Target, a Hyphomicrobiales methyltransferase: MGKRSDFPRRKADDYATPLKGVTPVLPHLRAEGIVTFVEPCAGAGNLVAHLCSFGFLCAFARDLRDGFDALTCDPNIFQGADAIVTNPPWTRAVLHPMIERFSDILPTWLLFDADWAHTKQAAPYLDYCSHIVAVGRLKWIPGTKHQAKDSCAWHRFDRRHSGGPHFIGRPSNQIANSYVEAAQ

Starting nanobody: QVQLQESGGGLVQAGGSLRLSCAASGNTFNIKSMGWYRQAPGKERELVAGITSSGRTGYADSVKGRFTISRDNAKNTVYLQMNSLKPEDTAVYYCAVFVLLSSDTYESEMYWGQGTQVTVSS

This is the structural model for those sequences.
């Protein structure tokens, strides 16, 4: 008889992205003229709904739970959009291949743990990381224990970029609220 | 919750035109982006055209110059004018609307229409 163990992944890759996780990236997407995005790790679609509520359009959204494997799919399904924007699985065995593949296709914004940038394993990717936008700790879906423990950041990868990232600090609540209202 | 009523699909000869409409009713007060997606047999659902609450638009490359999206915010209705139709435009077309229900509770909603068939004969 099989075990009834819980899931091996309890990090942000299993959780809905809260609004406070999204607001810091909005001015950067707008400054680049992004209109359409692809969300290849969509989960229940919370990030898609947030972005589409703030002036962006979803060209394509799927998740592994839909039978869609973002690492093996035909890359042409990403073409025609302005960027990839997603909260990917944080497990390095999945995250690093996604950084590599997605950035080969489009400018790519990924929400994941801020400590990654301090690791030796991150060094090969940082040269073509153009932005790190601090988010801080987030409260994820109720009923989990992964609230407020993990500081997060948005990381932008673009193979045409070199020289490492601009690091952008956390906005005040007042400034973050203005990003939401600017899409009005 | 939001209900969507799609209309305007049907059978048309190549080179012809159709106009799709999608009216949202119910709790429509927080509708933001609206759009049209399509799905042909054996293919993934793809964005055809979308329009934001501020009027920014996006189009699939395959329909640029032929299709035009517009919306009437007072009526919560989105329109898709489809000109110069080709057999490859044959698909079920779905209306989608996006609603932000609460900034604090992780609640965002996507609503989909039931789909309307567009068939373009050669």

The site spans the target's Ala49–Phe54 helix and the loop running on to Arg62. The binder's CDR3 meets the helix, while CDR1, CDR2 and framework residues engage loop side chains and exposed backbone. Numbering is sequential along each chain, and the parent is the best design so far. All structures and binding outcomes here are computer predictions, not measurements.

## Variant 1

Binder Ser33 hydrogen-bonds to the backbone of target Cys52 and Phe56. Binder Gly50, Val99 and Tyr106 graze target Leu57, Ser53 and Leu19, respectively. Does Ser33Gln + Gly50Pro + Val99Leu + Tyr106Lys reduce affinity?

Prediction: Yes, sharply. No reliable pose emerges. Proline may distort the strand at binder position 50, but the replacements cannot be judged separately.

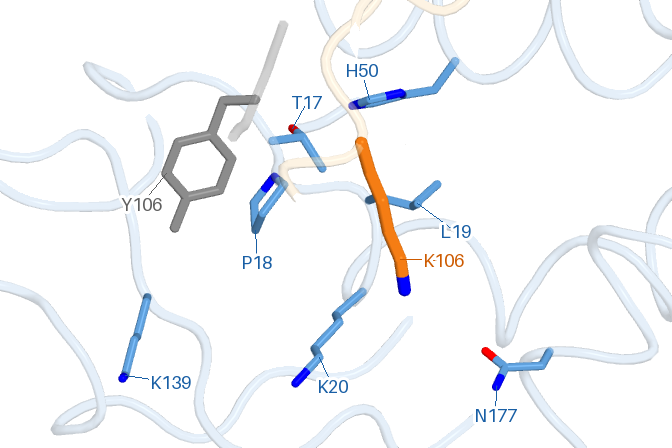
Tyr106Lys overlaid near target Leu19 and His50, with the old side chain gray, the new one orange and target residues blue. Only one of the repeated predictions is pictured each time, with dashes for its possible hydrogen bonds; the text follows the consensus of the predictions, so the two can differ.

## Variant 2

Binder Glu107 has no steady contact, and Glu109 brushes target Ala49. Is binding worse or better with Glu107Thr + Glu109Asp?

Prediction: Better, and this becomes the parent. The pose shifts: Thr107 grazes target Ala49, His50 and Ser53, while Asp109 sits free. Binder Ser33 and Leu47 gain packing against target Leu57, though each loses a backbone hydrogen bond. Shorter side chains may let CDR3 settle against the helix.

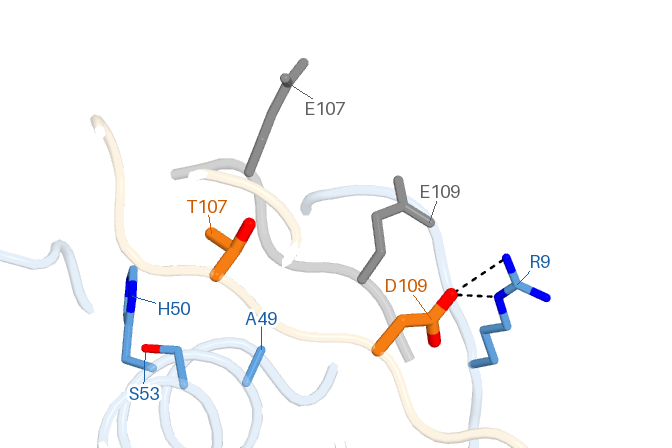
Glu107Thr + Glu109Asp with target Arg9, Ala49, His50 and Ser53.

## Variant 3

Binder Ser54 bonds to target backbone at Gln184, and Arg56 does so at target Gly33 and Ile34. Binder Leu100 and Thr107 touch the helix. Would skipping Ser54His + Arg56Tyr + Leu100His + Thr107Ser mean missing a better binder?

Prediction: No, binding declines steeply. The pose becomes uncertain, perhaps because rigid rings cannot reproduce CDR2's hydrogen bonds.

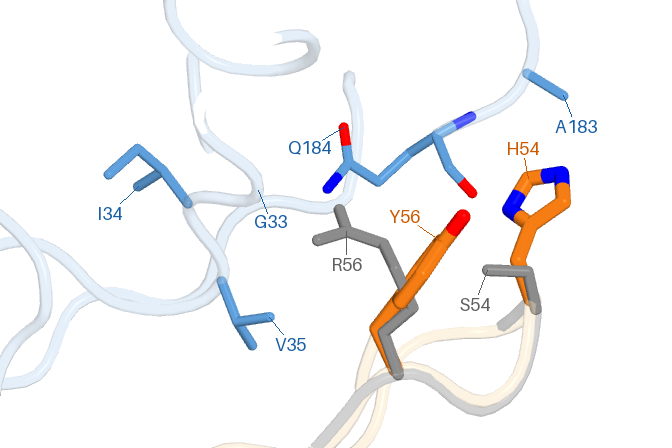
Ser54His + Arg56Tyr overlaid near target Ile34, Val35 and Gln184.

## Variant 4

Binder Asp104 grazes target Leu19, and Asp109 has no steady partner. Is the Asp104Ile + Asp109Tyr variant going to bind worse?

Prediction: Yes, worse. Neither new side chain engages the target. The pose shifts, trading packing by binder Lys32, Ser33 and Leu47 for CDR2 contacts, with no clear local cause.

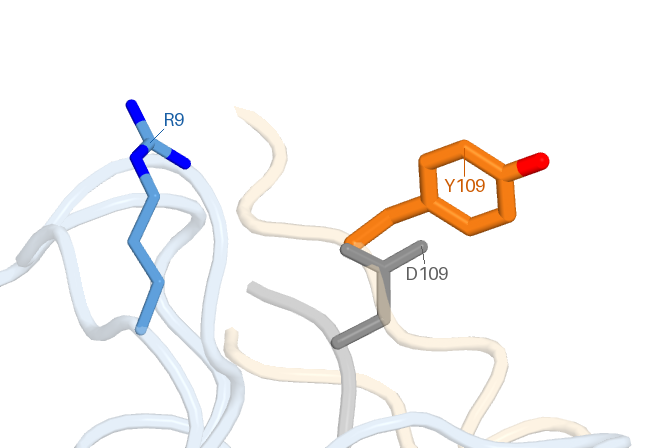
Asp109Tyr with target Arg9.

## Variant 5

Binder Ser33 rests against target Leu57, and Leu100 against target Ser53. If the binder carried Ser33Asn + Leu100Thr, would binding strengthen?

Prediction: No, it would weaken. Asn33 adds hydrogen bonds to the backbone of target Cys52 and Phe56, but Thr100 loses contact, and binder Leu47 and Ser108 lose some packing. Those losses may outweigh the new bonds.

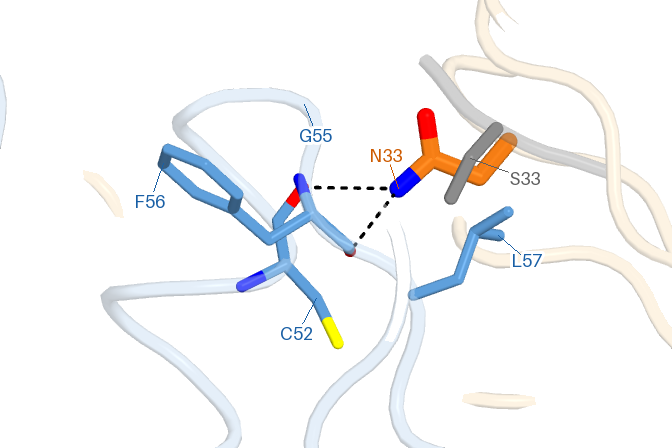
Ser33Asn with target Cys52, Phe56 and Leu57.

## Variant 6

Binder Gly50 grazes target Leu57, while Ser108 bonds to target Ala49's backbone and nestles against target Cys52 and Ser53. Relative to the parent, is Gly50Leu + Ser108Thr tighter or looser?

Prediction: Much looser, with no dependable pose. Threonine adds only a methyl group, so the likelier culprit is leucine, which may not fit glycine's space.

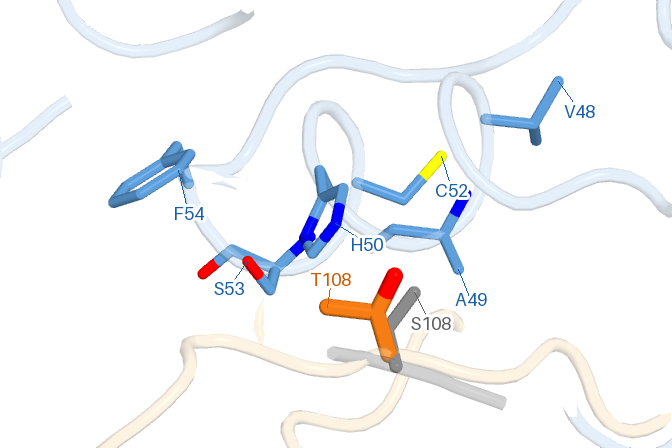
Ser108Thr overlaid near target Ala49, Cys52 and Ser53.

## Variant 7

Binder Ser108 holds target Ala49's backbone, whereas Tyr111 makes no lasting contact. Does Ser108Tyr + Tyr111His reduce affinity?

Prediction: Yes, greatly. Tyr108 lies against the helix and hydrogen-bonds to target Ser53, but the Ala49 bonds vanish and the pose shifts. The ring probably prevents close approach between the backbones.

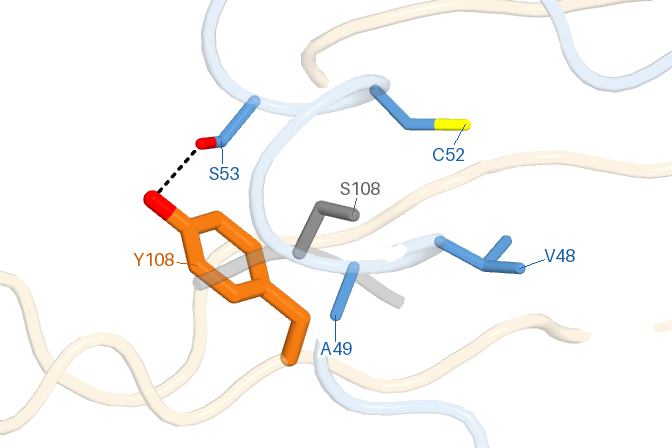
Ser108Tyr with target Ala49, Cys52 and Ser53.

## Variant 8

In the parent, Tyr106 lies against target Leu19, Phe54 and Val180, and its backbone bonds to target His50 and Ser53. Binder Ser33 and Gly50 touch target Leu57, and Thr107 skims the helix. Is binding worse or better with Ser33Asp + Gly50Tyr + Tyr106Ser + Thr107Ser?

Prediction: Far worse. No convincing pose remains. Crowding at binder position 50 or a charge beside the target's leucine could contribute.

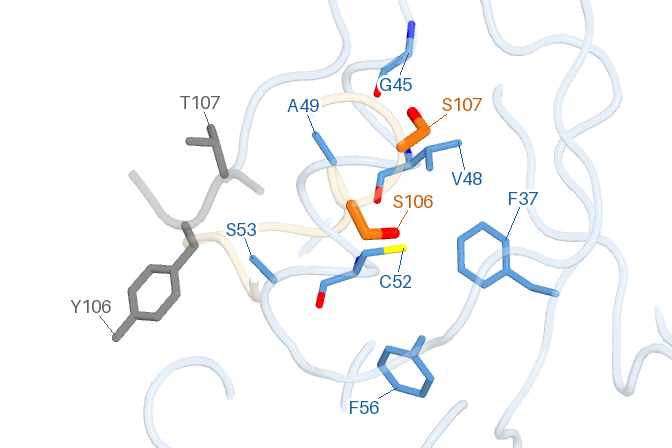
Tyr106Ser + Thr107Ser overlaid near target Ala49, Cys52 and Ser53.

## Variant 9

Binder Ser33 and Leu100 lean on target Leu57 and Ser53, while binder Thr57 and Asp104 brush target Val35 and Leu19. Would dropping Ser33Glu + Thr57Asp + Leu100Phe + Asp104Ala mean missing a better binder?

Prediction: No, binding falls sharply. The binder cannot be placed reliably, possibly because burying carboxylates beside hydrophobic residues is costly.

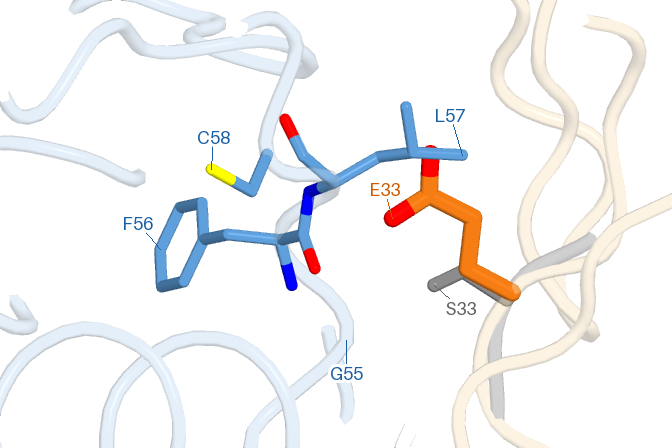
Ser33Glu overlaid near target Phe56 and Leu57.

## Variant 10

Binder Thr57 grazes target Val35, and Tyr106 covers target Leu19, Phe54 and Val180. Is the Thr57Leu + Tyr106Asn variant going to bind worse?

Prediction: No, about equally, and the parent stays. The new leucine still only grazes Val35. In a shifted pose, Asn106 touches and hydrogen-bonds to target His50, while CDR2 gains loop contacts. These gains may offset the lost aromatic packing.

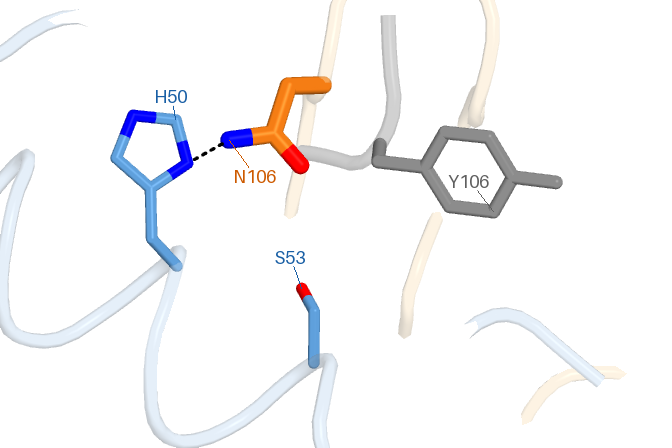
Tyr106Asn with target His50 and Ser53, the parent overlaid on the variant's pose.

## Variant 11

Binder Ser33 meets target Leu57, and Phe98 presses against target Cys52, Leu57 and Cys58. If the binder carried Ser33Tyr + Phe98Lys, would binding strengthen?

Prediction: No, it would weaken greatly, leaving no trustworthy pose. Extra bulk and a charge probably suit this largely nonpolar patch poorly.

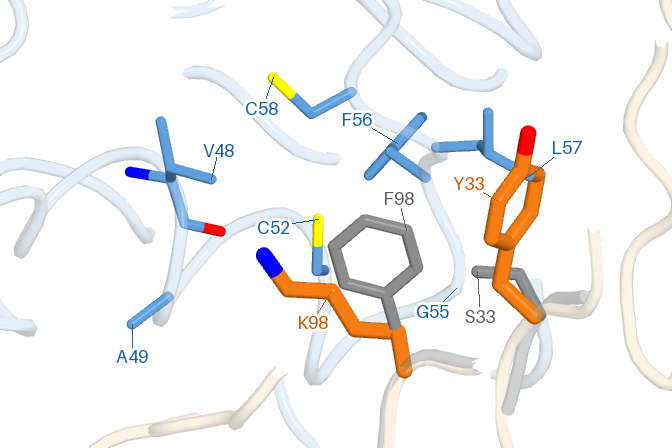
Ser33Tyr + Phe98Lys overlaid near target Cys52, Leu57 and Cys58.

## Variant 12

Binder Lys32 and Ser108 contact the helix, Met34 brushes target Leu57, and Arg56 holds target Gly33–Val35. Is Lys32Ile + Met34Trp + Arg56Tyr + Ser108Thr tighter or looser than the parent?

Prediction: Much looser. The binder docks differently, with Tyr56 near target Ala42 and Gly45, and Thr108 at target Gly80. Losing arginine's bonds, or forcing tryptophan into a normally buried position, may undo the original fit.

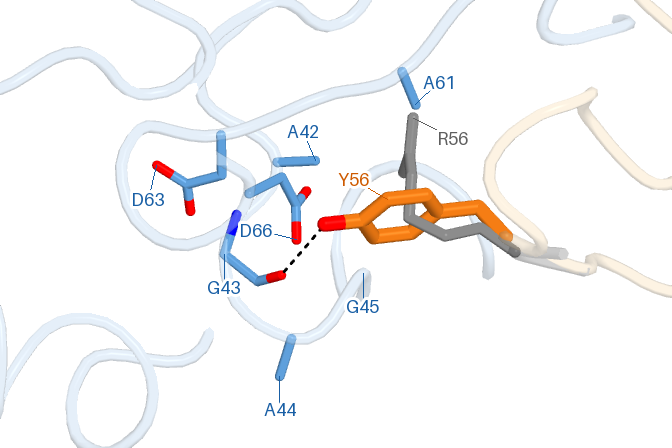
Arg56Tyr with target Ala42, Gly43 and Gly45, the parent overlaid on the variant's pose.

## Variant 13

Binder Gly50 and Tyr59 skim target Leu57 and Gly80. Binder Ser108 bonds to target Ala49, and Tyr111 sits free. Does Gly50Leu + Tyr59Val + Ser108Trp + Tyr111Phe reduce affinity?

Prediction: Yes, severely. The pose is unresolved, and added bulk at binder position 50 or 108 is a plausible cause.

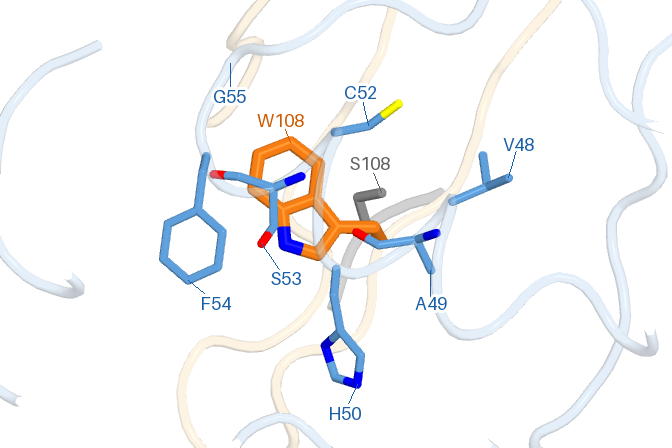
Ser108Trp overlaid near target Ala49, Cys52 and Ser53.

## Variant 14

Binder Ser33 touches target Leu57, Ser54 bonds to target Gln184, Phe98 covers target Cys52, Leu57 and Cys58, and Ser108 bonds to target Ala49. Is binding worse or better with Ser33Asn + Ser54Arg + Phe98Ala + Ser108Thr?

Prediction: Better, and all four carry forward. Asn33 reaches target Phe56's backbone, Arg54 keeps the Gln184 bond and adds packing, and Thr108 preserves serine's helix contacts. Ala98 only grazes target Cys52. The gains apparently outweigh the lost packing, but no single replacement earns the credit: Asn33 and Thr108 also occur in poorer variants.

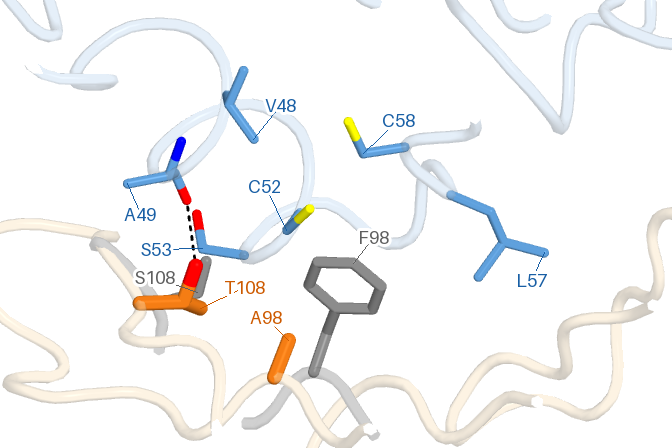
Phe98Ala + Ser108Thr with target Ala49, Cys52, Ser53 and Leu57.

## Variant 15

Binder Arg56 holds target Ile34 and Val35, while Tyr106 covers target Leu19, Phe54 and Val180. Would omitting Arg56Pro + Tyr106Phe mean missing a better binder?

Prediction: No, binding drops steeply, with no credible pose. Phenylalanine keeps the ring, so suspicion falls on proline, which removes arginine's hydrogen-bond donors and may bend CDR2.

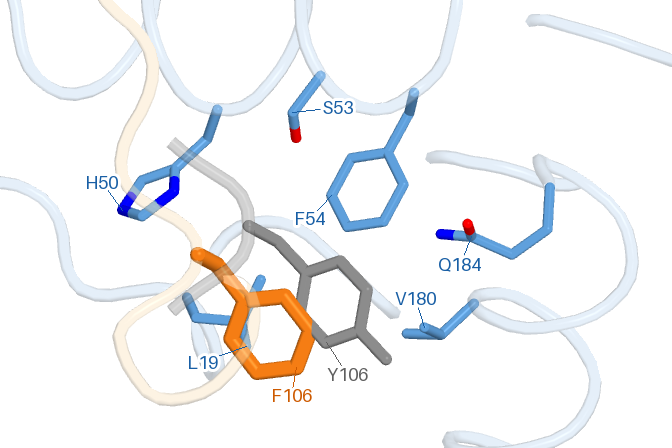
Tyr106Phe overlaid near target Leu19, Phe54 and Val180.

## Variant 16

Binder Gly50 and Gly58 brush target Leu57, Arg54 holds target Gln184, and Tyr106 covers the patch around target Phe54. Is the Gly50Lys + Arg54Asn + Gly58Glu + Tyr106Arg variant going to bind worse?

Prediction: Yes, far worse. No clear pose emerges, perhaps because long, charged side chains crowd nonpolar surfaces.

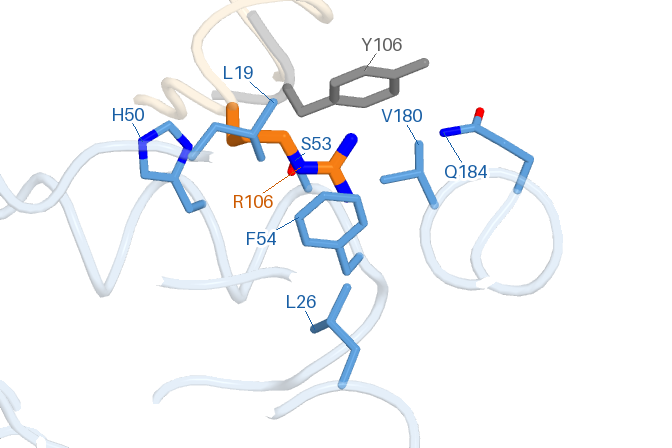
Tyr106Arg overlaid near target Leu19, Phe54 and Val180.

## What this target favors

Variant 14 is the best design, predicted to bind far better than the start. It carries Ser33Asn + Ser54Arg + Phe98Ala + Glu107Thr + Ser108Thr + Glu109Asp.

Its sequence: QVQLQESGGGLVQAGGSLRLSCAASGNTFNIKNMGWYRQAPGKERELVAGITSRGRTGYADSVKGRFTISRDNAKNTVYLQMNSLKPEDTAVYYCAVAVLLSSDTYTTDMYWGQGTQVTVSS

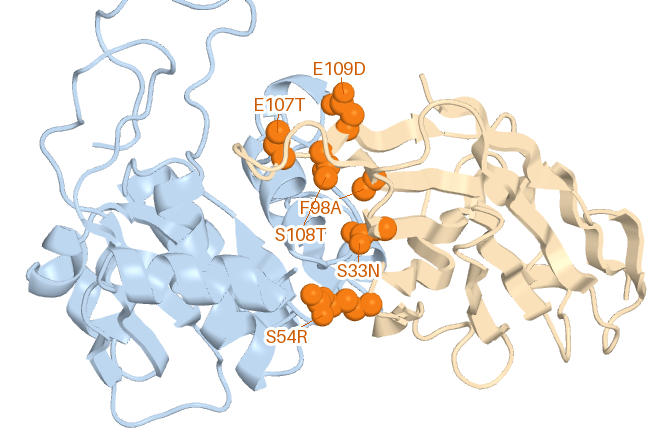
The whole complex, with the target pale blue, the binder pale orange and side chains that differ from the start as orange spheres.

The predictions favor hydrogen bonds to exposed target backbone, supported by nearby packing. Binder position 108 suits a small serine or threonine against target Ala49, and position 33 a compact serine or asparagine beside target Phe56 and Leu57. Arginines at binder positions 54 and 56 reach the backbone of target Gln184 and Ile34. Shorter side chains at binder positions 107 and 109 help as a pair.

Binder Tyr106 covers a hydrophobic patch, although one asparagine variant does about as well, and Thr52 rests on target Gly55 and Leu57. The framework contributes too: Tyr37 and Asp61 bond to target backbone, Leu47 meets target Ala59, and Glu44 forms a salt bridge with target Arg62.

In the binder, the predictions disfavor replacing Gly50 or Arg56, placing aromatic rings at 108, and putting bulky or acidic residues at 33. Each of these lessons is an inference, since every variant combines replacements.